The target was the DUF1830 domain-containing protein from Gloeothece.

Target sequence: MTQIFSPPGTDTSQQILCCYCNDTEQTIIARITNLNQRDCERVIFPKECFFFNVPPDAKLEIYRQSIIGVIEDVIPCVELQTS

Starting nanobody (VHH), numbered sequentially along the chain: QVKLEESGGGLVQAGGSLRLSCAASERTSDDELYAWFRQAPGAEREFVAVINWRSGNTYYADSVKGRFTISRDNAKVTVYLQMNNLKREDTAVYFCAVALEGIASTREEDWDYWGQGTQVTVSS

All structures and mutation effects described here were computed, not measured.

## Candidate 1: Y59→S and G102→P

In the binder, CDR2's Y59 lay against target C19, F51 and T82, while CDR3's G102 formed a backbone hydrogen bond with target N53. Predicted binding after both mutations was far worse than that of the starting design. No reliable complex emerged. Serine removes an aromatic surface and proline lacks a backbone NH, so either could have been responsible.

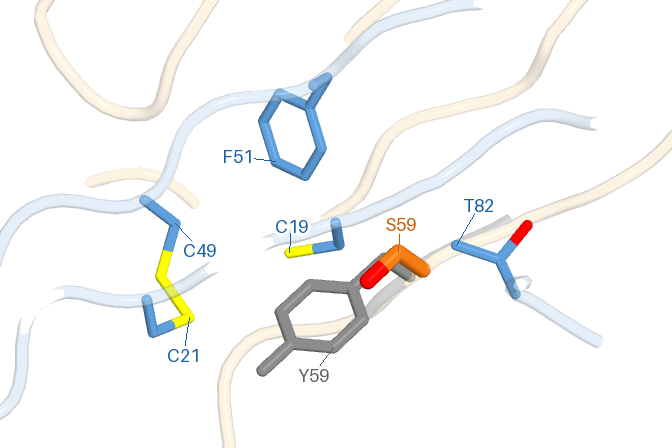
Y59→S beside target C19, F51 and T82, with the old side chain gray, the new one orange and target residues blue. The close-ups each come from a single predicted structure, whose polar contacts are dashed; the description keeps to bonds found in a majority of the models.

## Candidate 2: S105→M and R107→Y

In CDR3, S105 only grazed target C49, F50 and F51, and R107 rested on target F45 and E48. Interaction with this variant was predicted to be strongly disfavoured. M105 reached target R42, I44 and F50, and Y107 kept arginine's partners, but binder W111 lost target F51. Added bulk may have shifted the loop, or the missing charge near acidic E48 may have mattered.

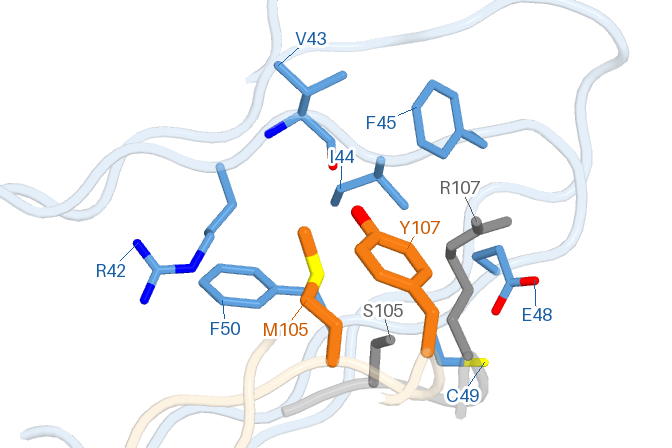
S105→M and R107→Y near target R42, I44, F45, E48 and F50.

## Candidate 3: R54→S

R54, in CDR2, hydrogen-bonded to the backbone of target T12 and leaned on target S13. The variant showed a computed gain in affinity and became the running best. S54 only brushed T12, and binder D31 lost its backbone bond to target N53, so the contacts did not explain the gain. Possibly the long, flexible arginine had been costly to accommodate.

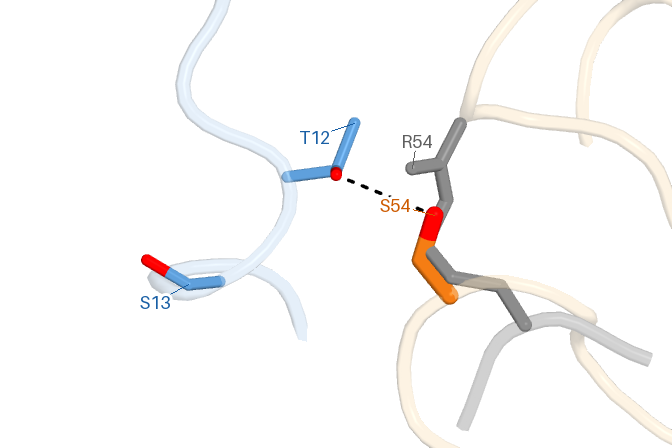
R54→S beside target T12 and S13.

## Candidate 4: T28→F and S105→Y

CDR1's T28 had no lasting target contact, and CDR3's S105 skimmed target C49 to F51. Introduced together, the mutations were a large setback for predicted binding. F28 made no steady contact either. Y105 bonded to the backbone of target V43 and met target E48 and F50, while binder R107 gained a salt bridge to E48. However, binder T106 lost its bond to E48 and binder W111 again left F51, suggesting that bulk at 105 unsettled its neighbours.

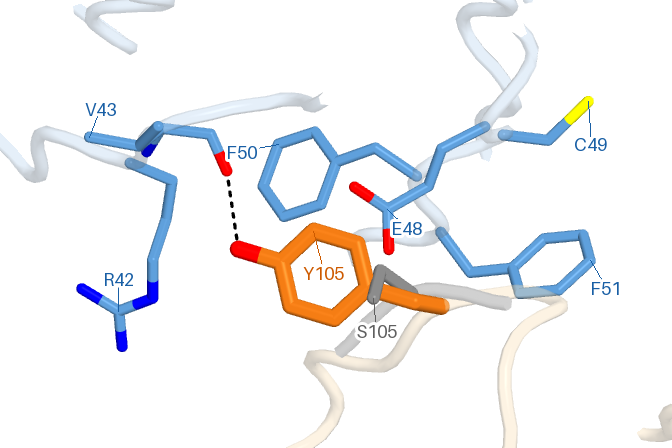
S105→Y among target V43, E48, F50 and F51.

## Candidate 5: L33→Q

CDR1's L33 sat against target L17. Compared with the running best, the candidate was predicted to bind far worse. The model gave no dependable binding arrangement, probably because a polar amide suited this hydrophobic spot poorly.

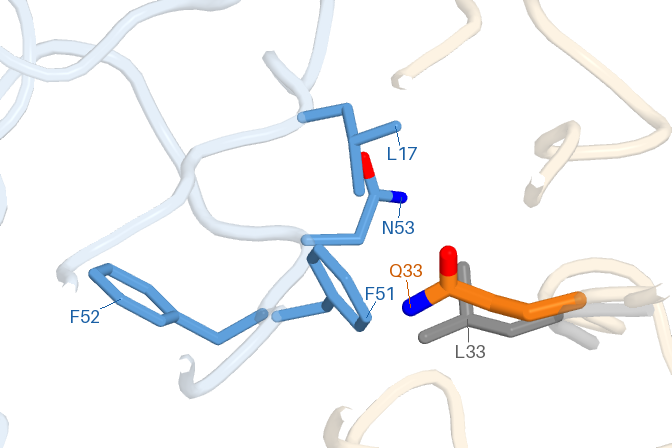
L33→Q near target L17, F51 and N53.

## Candidate 6: D31→W and N57→Y

CDR1's D31 lightly touched target T12, Q15 and N53, and CDR2's N57 lay on target L17 and S83. Modelled binding was on par with the running best, which was kept. W31 spread over target S6, P7, T10, Q15 and N53 to P55. Y57 added contact with target I16 and a hydrogen bond to target Q81. The larger footprint brought no evident benefit.

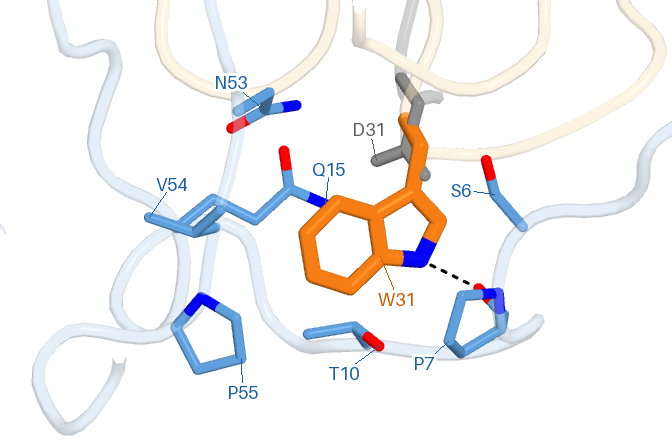
D31→W among target S6, P7, T10, Q15, N53 and P55.

## Candidate 7: S29→A and V50→R

S29, in CDR1, had no regular target partner, whereas CDR2's V50 pressed on target F51. The interaction was expected to be heavily disfavoured under these mutations. No trustworthy complex was found. The likelier cause was the long, charged arginine in a compact hydrophobic site, although it was not tested alone.

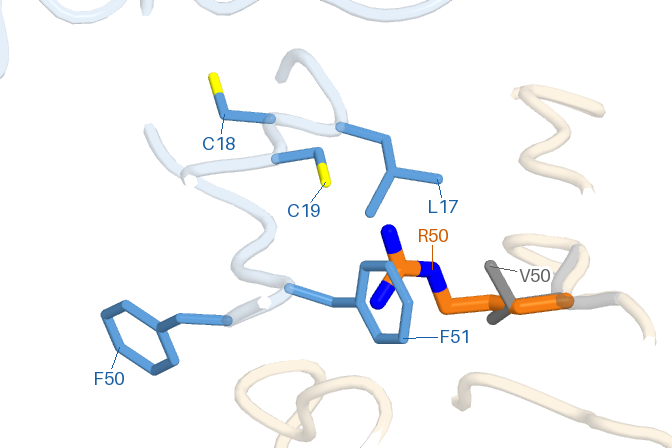
V50→R, laid onto the earlier design's pose, near target L17, C19 and F51.

## Candidate 8: D31→S

This mutation shortened binder D31, with its glancing contacts to target T12, Q15 and N53. Predicted affinity was essentially unchanged, and the running best stood. S31 still skirted Q15 and N53, suggesting that the negative charge had contributed little.

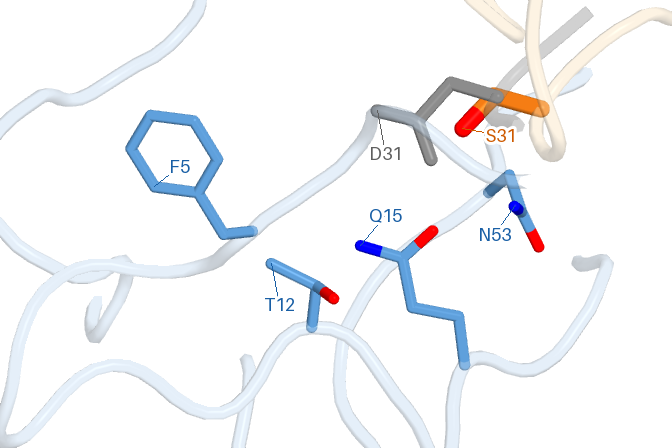
D31→S near target T12, Q15 and N53.

## Candidate 9: D31→N and Y113→T

Binder D31 sat loosely by target T12, Q15 and N53, while CDR3's Y113 made no steady contact. The pair was neutral for computed binding and was not retained. N31 hydrogen-bonded to target N53, and T113 found no lasting partner. A bond this peripheral may merely have replaced one to water.

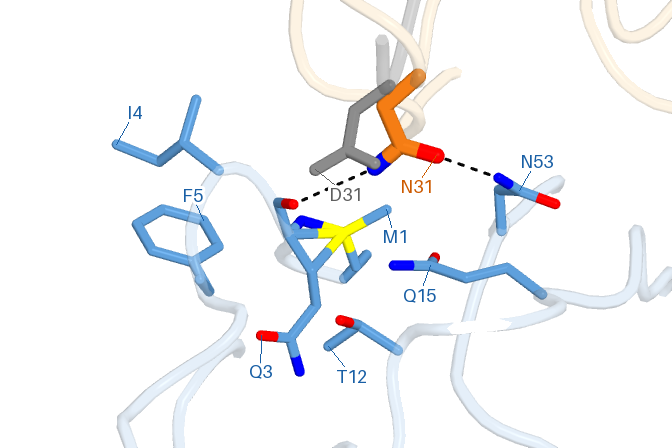
D31→N beside target Q15 and N53.

## Candidate 10: V50→I and A104→I

Binder V50 contacted target F51, and CDR3's A104 paired with that residue backbone to backbone. The candidate fell far below the running best in predicted binding. It yielded no credible complex. Both mutations added hydrophobic volume around F51, where space was probably tight.

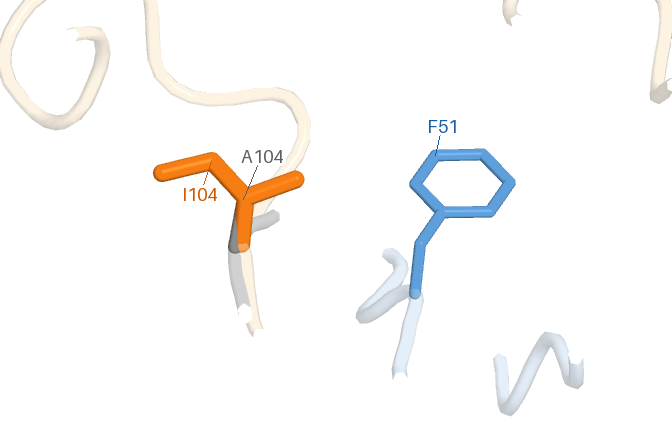
A104→I beside target F51.

## Candidate 11: D31→N and S55→G

Binder D31 grazed target T12, Q15 and N53, and CDR2's S55 had no consistent contact. Binding was predicted to be better than that of the running best, and both mutations were carried forward. N31 bonded to target N53, binder L33 gained target F51 and N53, and binder N52 settled against N53. G55 made no steady contact, but glycine's backbone freedom may have helped CDR2 seat itself.

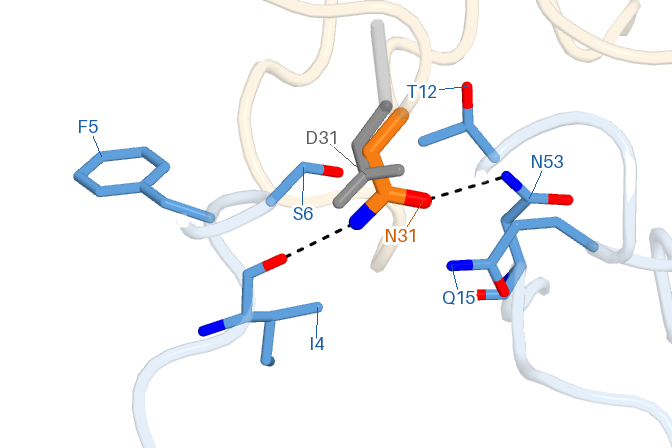
D31→N near target T12, Q15 and N53.

## Candidate 12: L100→I and T106→A

In CDR3, L100 had no stable target contact. T106 hydrogen-bonded to target E48 and the backbone of target C49, and rested on C49 and F51. The modelled interaction was disfavoured. I100 engaged nothing steadily, and A106 only brushed C49 and F51. New polar contacts elsewhere, including binder R107's salt bridge to E48, apparently could not replace threonine's bonds.

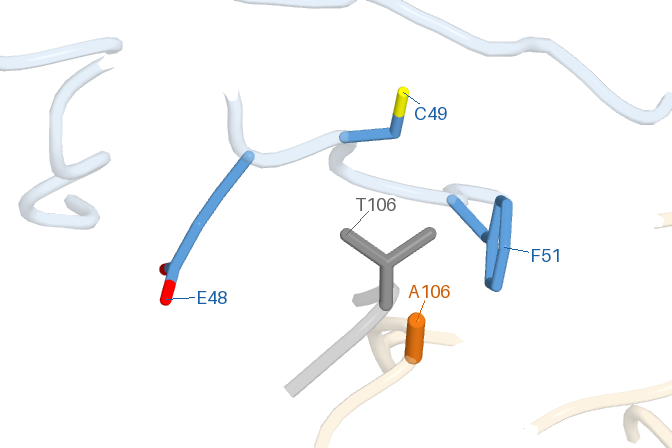
T106→A beside target E48, C49 and F51.

## Candidate 13: T106→Y

Here binder T106, bonded to target E48 and C49, was replaced on its own. The variant showed a large predicted loss in affinity. Y106 lay against both residues without any of the hydrogen bonds, although binder D110 gained a salt bridge to target R42. Tyrosine's hydroxyl probably sat too far from the backbone to stand in for threonine's.

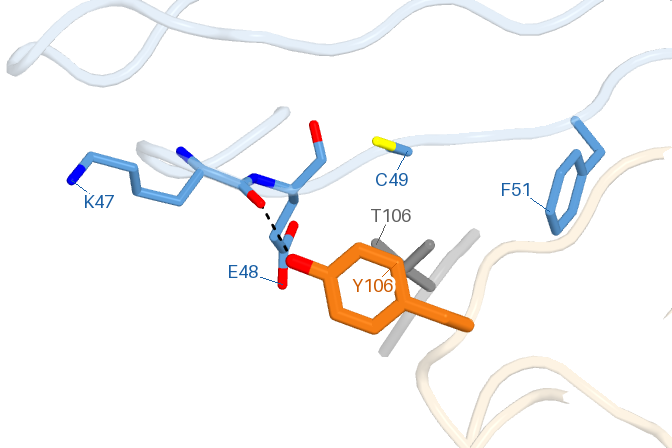
T106→Y near target E48, C49 and F51.

## Candidate 14: N31→D

Binder N31 hydrogen-bonded to target N53. Restoring aspartate was neutral for predicted binding, so the running best kept asparagine. D31 bonded to target Q15 instead, and binder L33 lost contact with N53. Since G55 remained, this pointed to S55→G as the main source of candidate 11's gain.

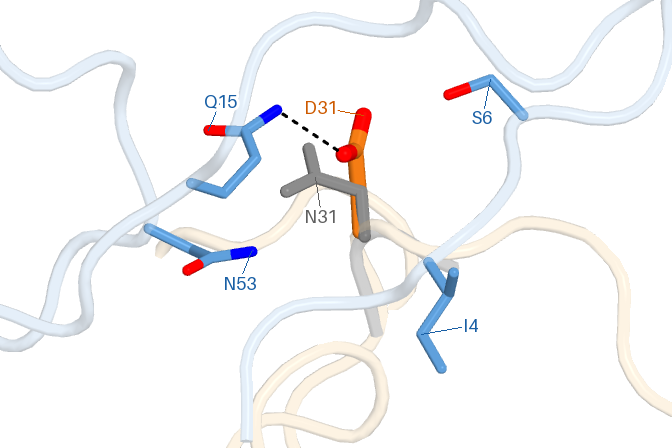
N31→D beside target Q15 and N53.

## Candidate 15: T58→V and T106→A

CDR2's T58 made a backbone hydrogen bond to target T82, and binder T106 was anchored to target E48 and C49. Against the running best, computed binding was worse. V58 preserved the backbone bond, while A106 again shed its hydrogen bonds. Two similar losses sharing T106→A implicated that mutation.

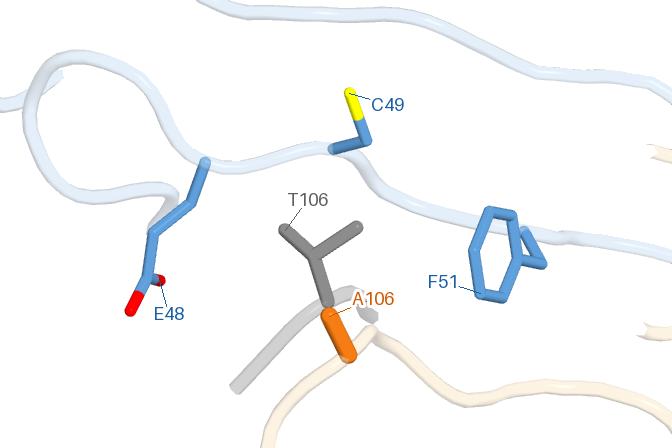
T106→A facing target E48, C49 and F51.

## Candidate 16: D30→L

CDR1's D30 rested against target T12. Predicted binding after the mutation roughly matched that of the running best, which stayed. L30 kept the same contact, suggesting that neither charge nor hydrophobicity mattered much at this edge.

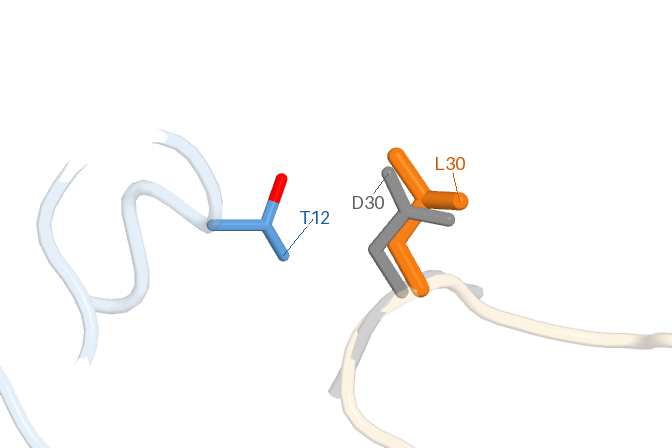
D30→L beside target T12.

## Candidate 17: E101→D

CDR3's E101 had no persistent target partner. The interaction was predicted to be largely unaffected, and the mutation was not kept. D101 only just reached target R42, probably too loosely for their opposite charges to help.

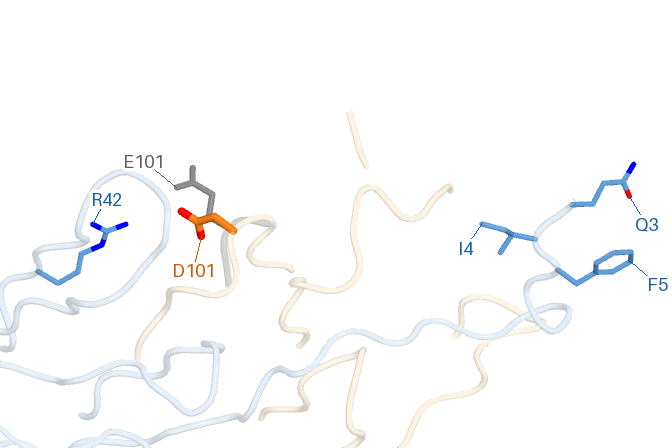
E101→D near target I4, F5 and R42.

## Candidate 18: E101→I and A104→F

Binder E101 made no steady contact, while binder A104 was backbone-bonded to target F51. The variant suffered a steep loss in computed affinity. No convincing complex formed. As in candidate 10, a larger residue at 104 may have obstructed backbone pairing, though neither candidate isolated it.

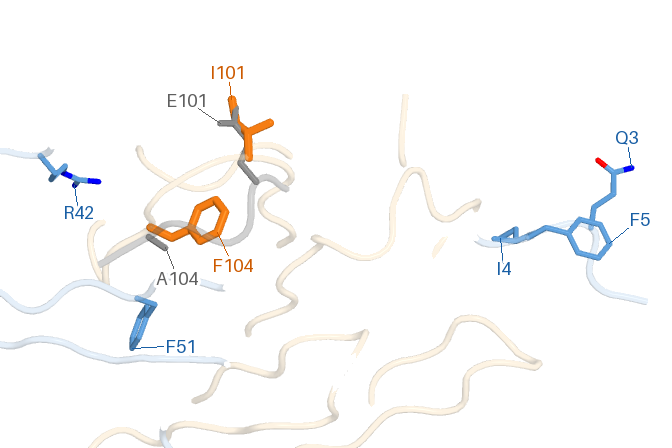
E101→I and A104→F near target I4, R42 and F51.

## Candidate 19: L33→Y and G102→V

Binder L33 touched target L17, F51 and N53, and binder G102 paired with N53's backbone. Together the mutations were a major setback for predicted binding. Y33 kept L17, met target F52 and hydrogen-bonded to N53. V102 lost the backbone pairing, and binder T106 lost its bond to target E48. Either enlargement may have displaced CDR3, at a cost that new salt bridges elsewhere did not repay.

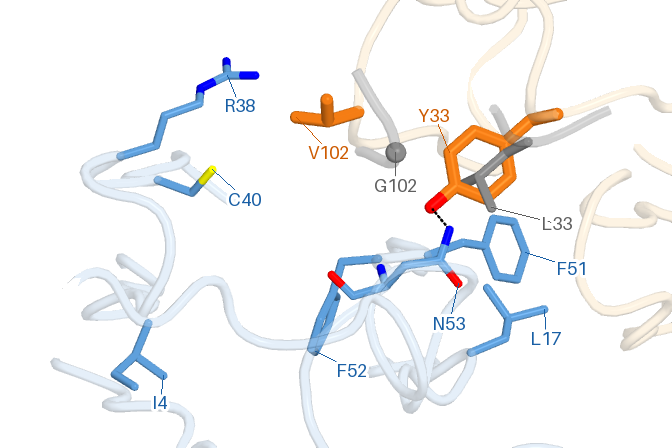
L33→Y and G102→V among target L17, F51, F52 and N53.

## What the target wants

The best design overall was candidate 11, carrying D31→N, R54→S and S55→G. It was predicted to bind far better than the starting nanobody, with a confidently modelled interface.

Final sequence: QVKLEESGGGLVQAGGSLRLSCAASERTSDNELYAWFRQAPGAEREFVAVINWSGGNTYYADSVKGRFTISRDNAKVTVYLQMNNLKREDTAVYFCAVALEGIASTREEDWDYWGQGTQVTVSS

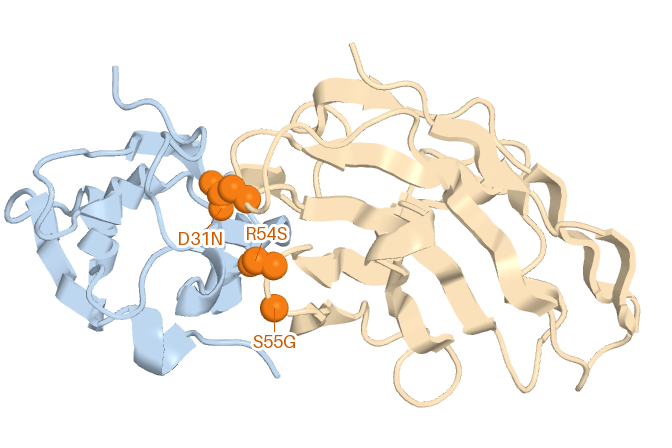
The final complex, with the target pale blue, the binder pale orange and side chains that differ from the start as orange spheres.

The predictions favoured a CDR3 running closely along the target's strand, with binder G102, A104 and T106 backbone-bonded to target N53, F51 and C49. That argued for small residues at 102, 104 and 105, although each was changed only in paired mutations, and for threonine's short hydroxyl-bearing side chain at 106. Binder I103 covered target C40, R42, F50 and F52, and binder R107 lay on target F45 and E48.

Target F51 was the hydrophobic centre, surrounded by binder L33, F47, V50, Y59 and W111. The models favoured retaining leucine at 33, compact valine at 50 and probably an aromatic at 59. In CDR2 they preferred serine to arginine at 54, and apparently glycine at 55, while binder positions 30 and 31 tolerated varied chemistry.

The changes to avoid, on these predictions, were polar or charged groups in the hydrophobic centre, bulk along the paired strand, and extra contacts gained at the expense of CDR3's hydrogen bonds.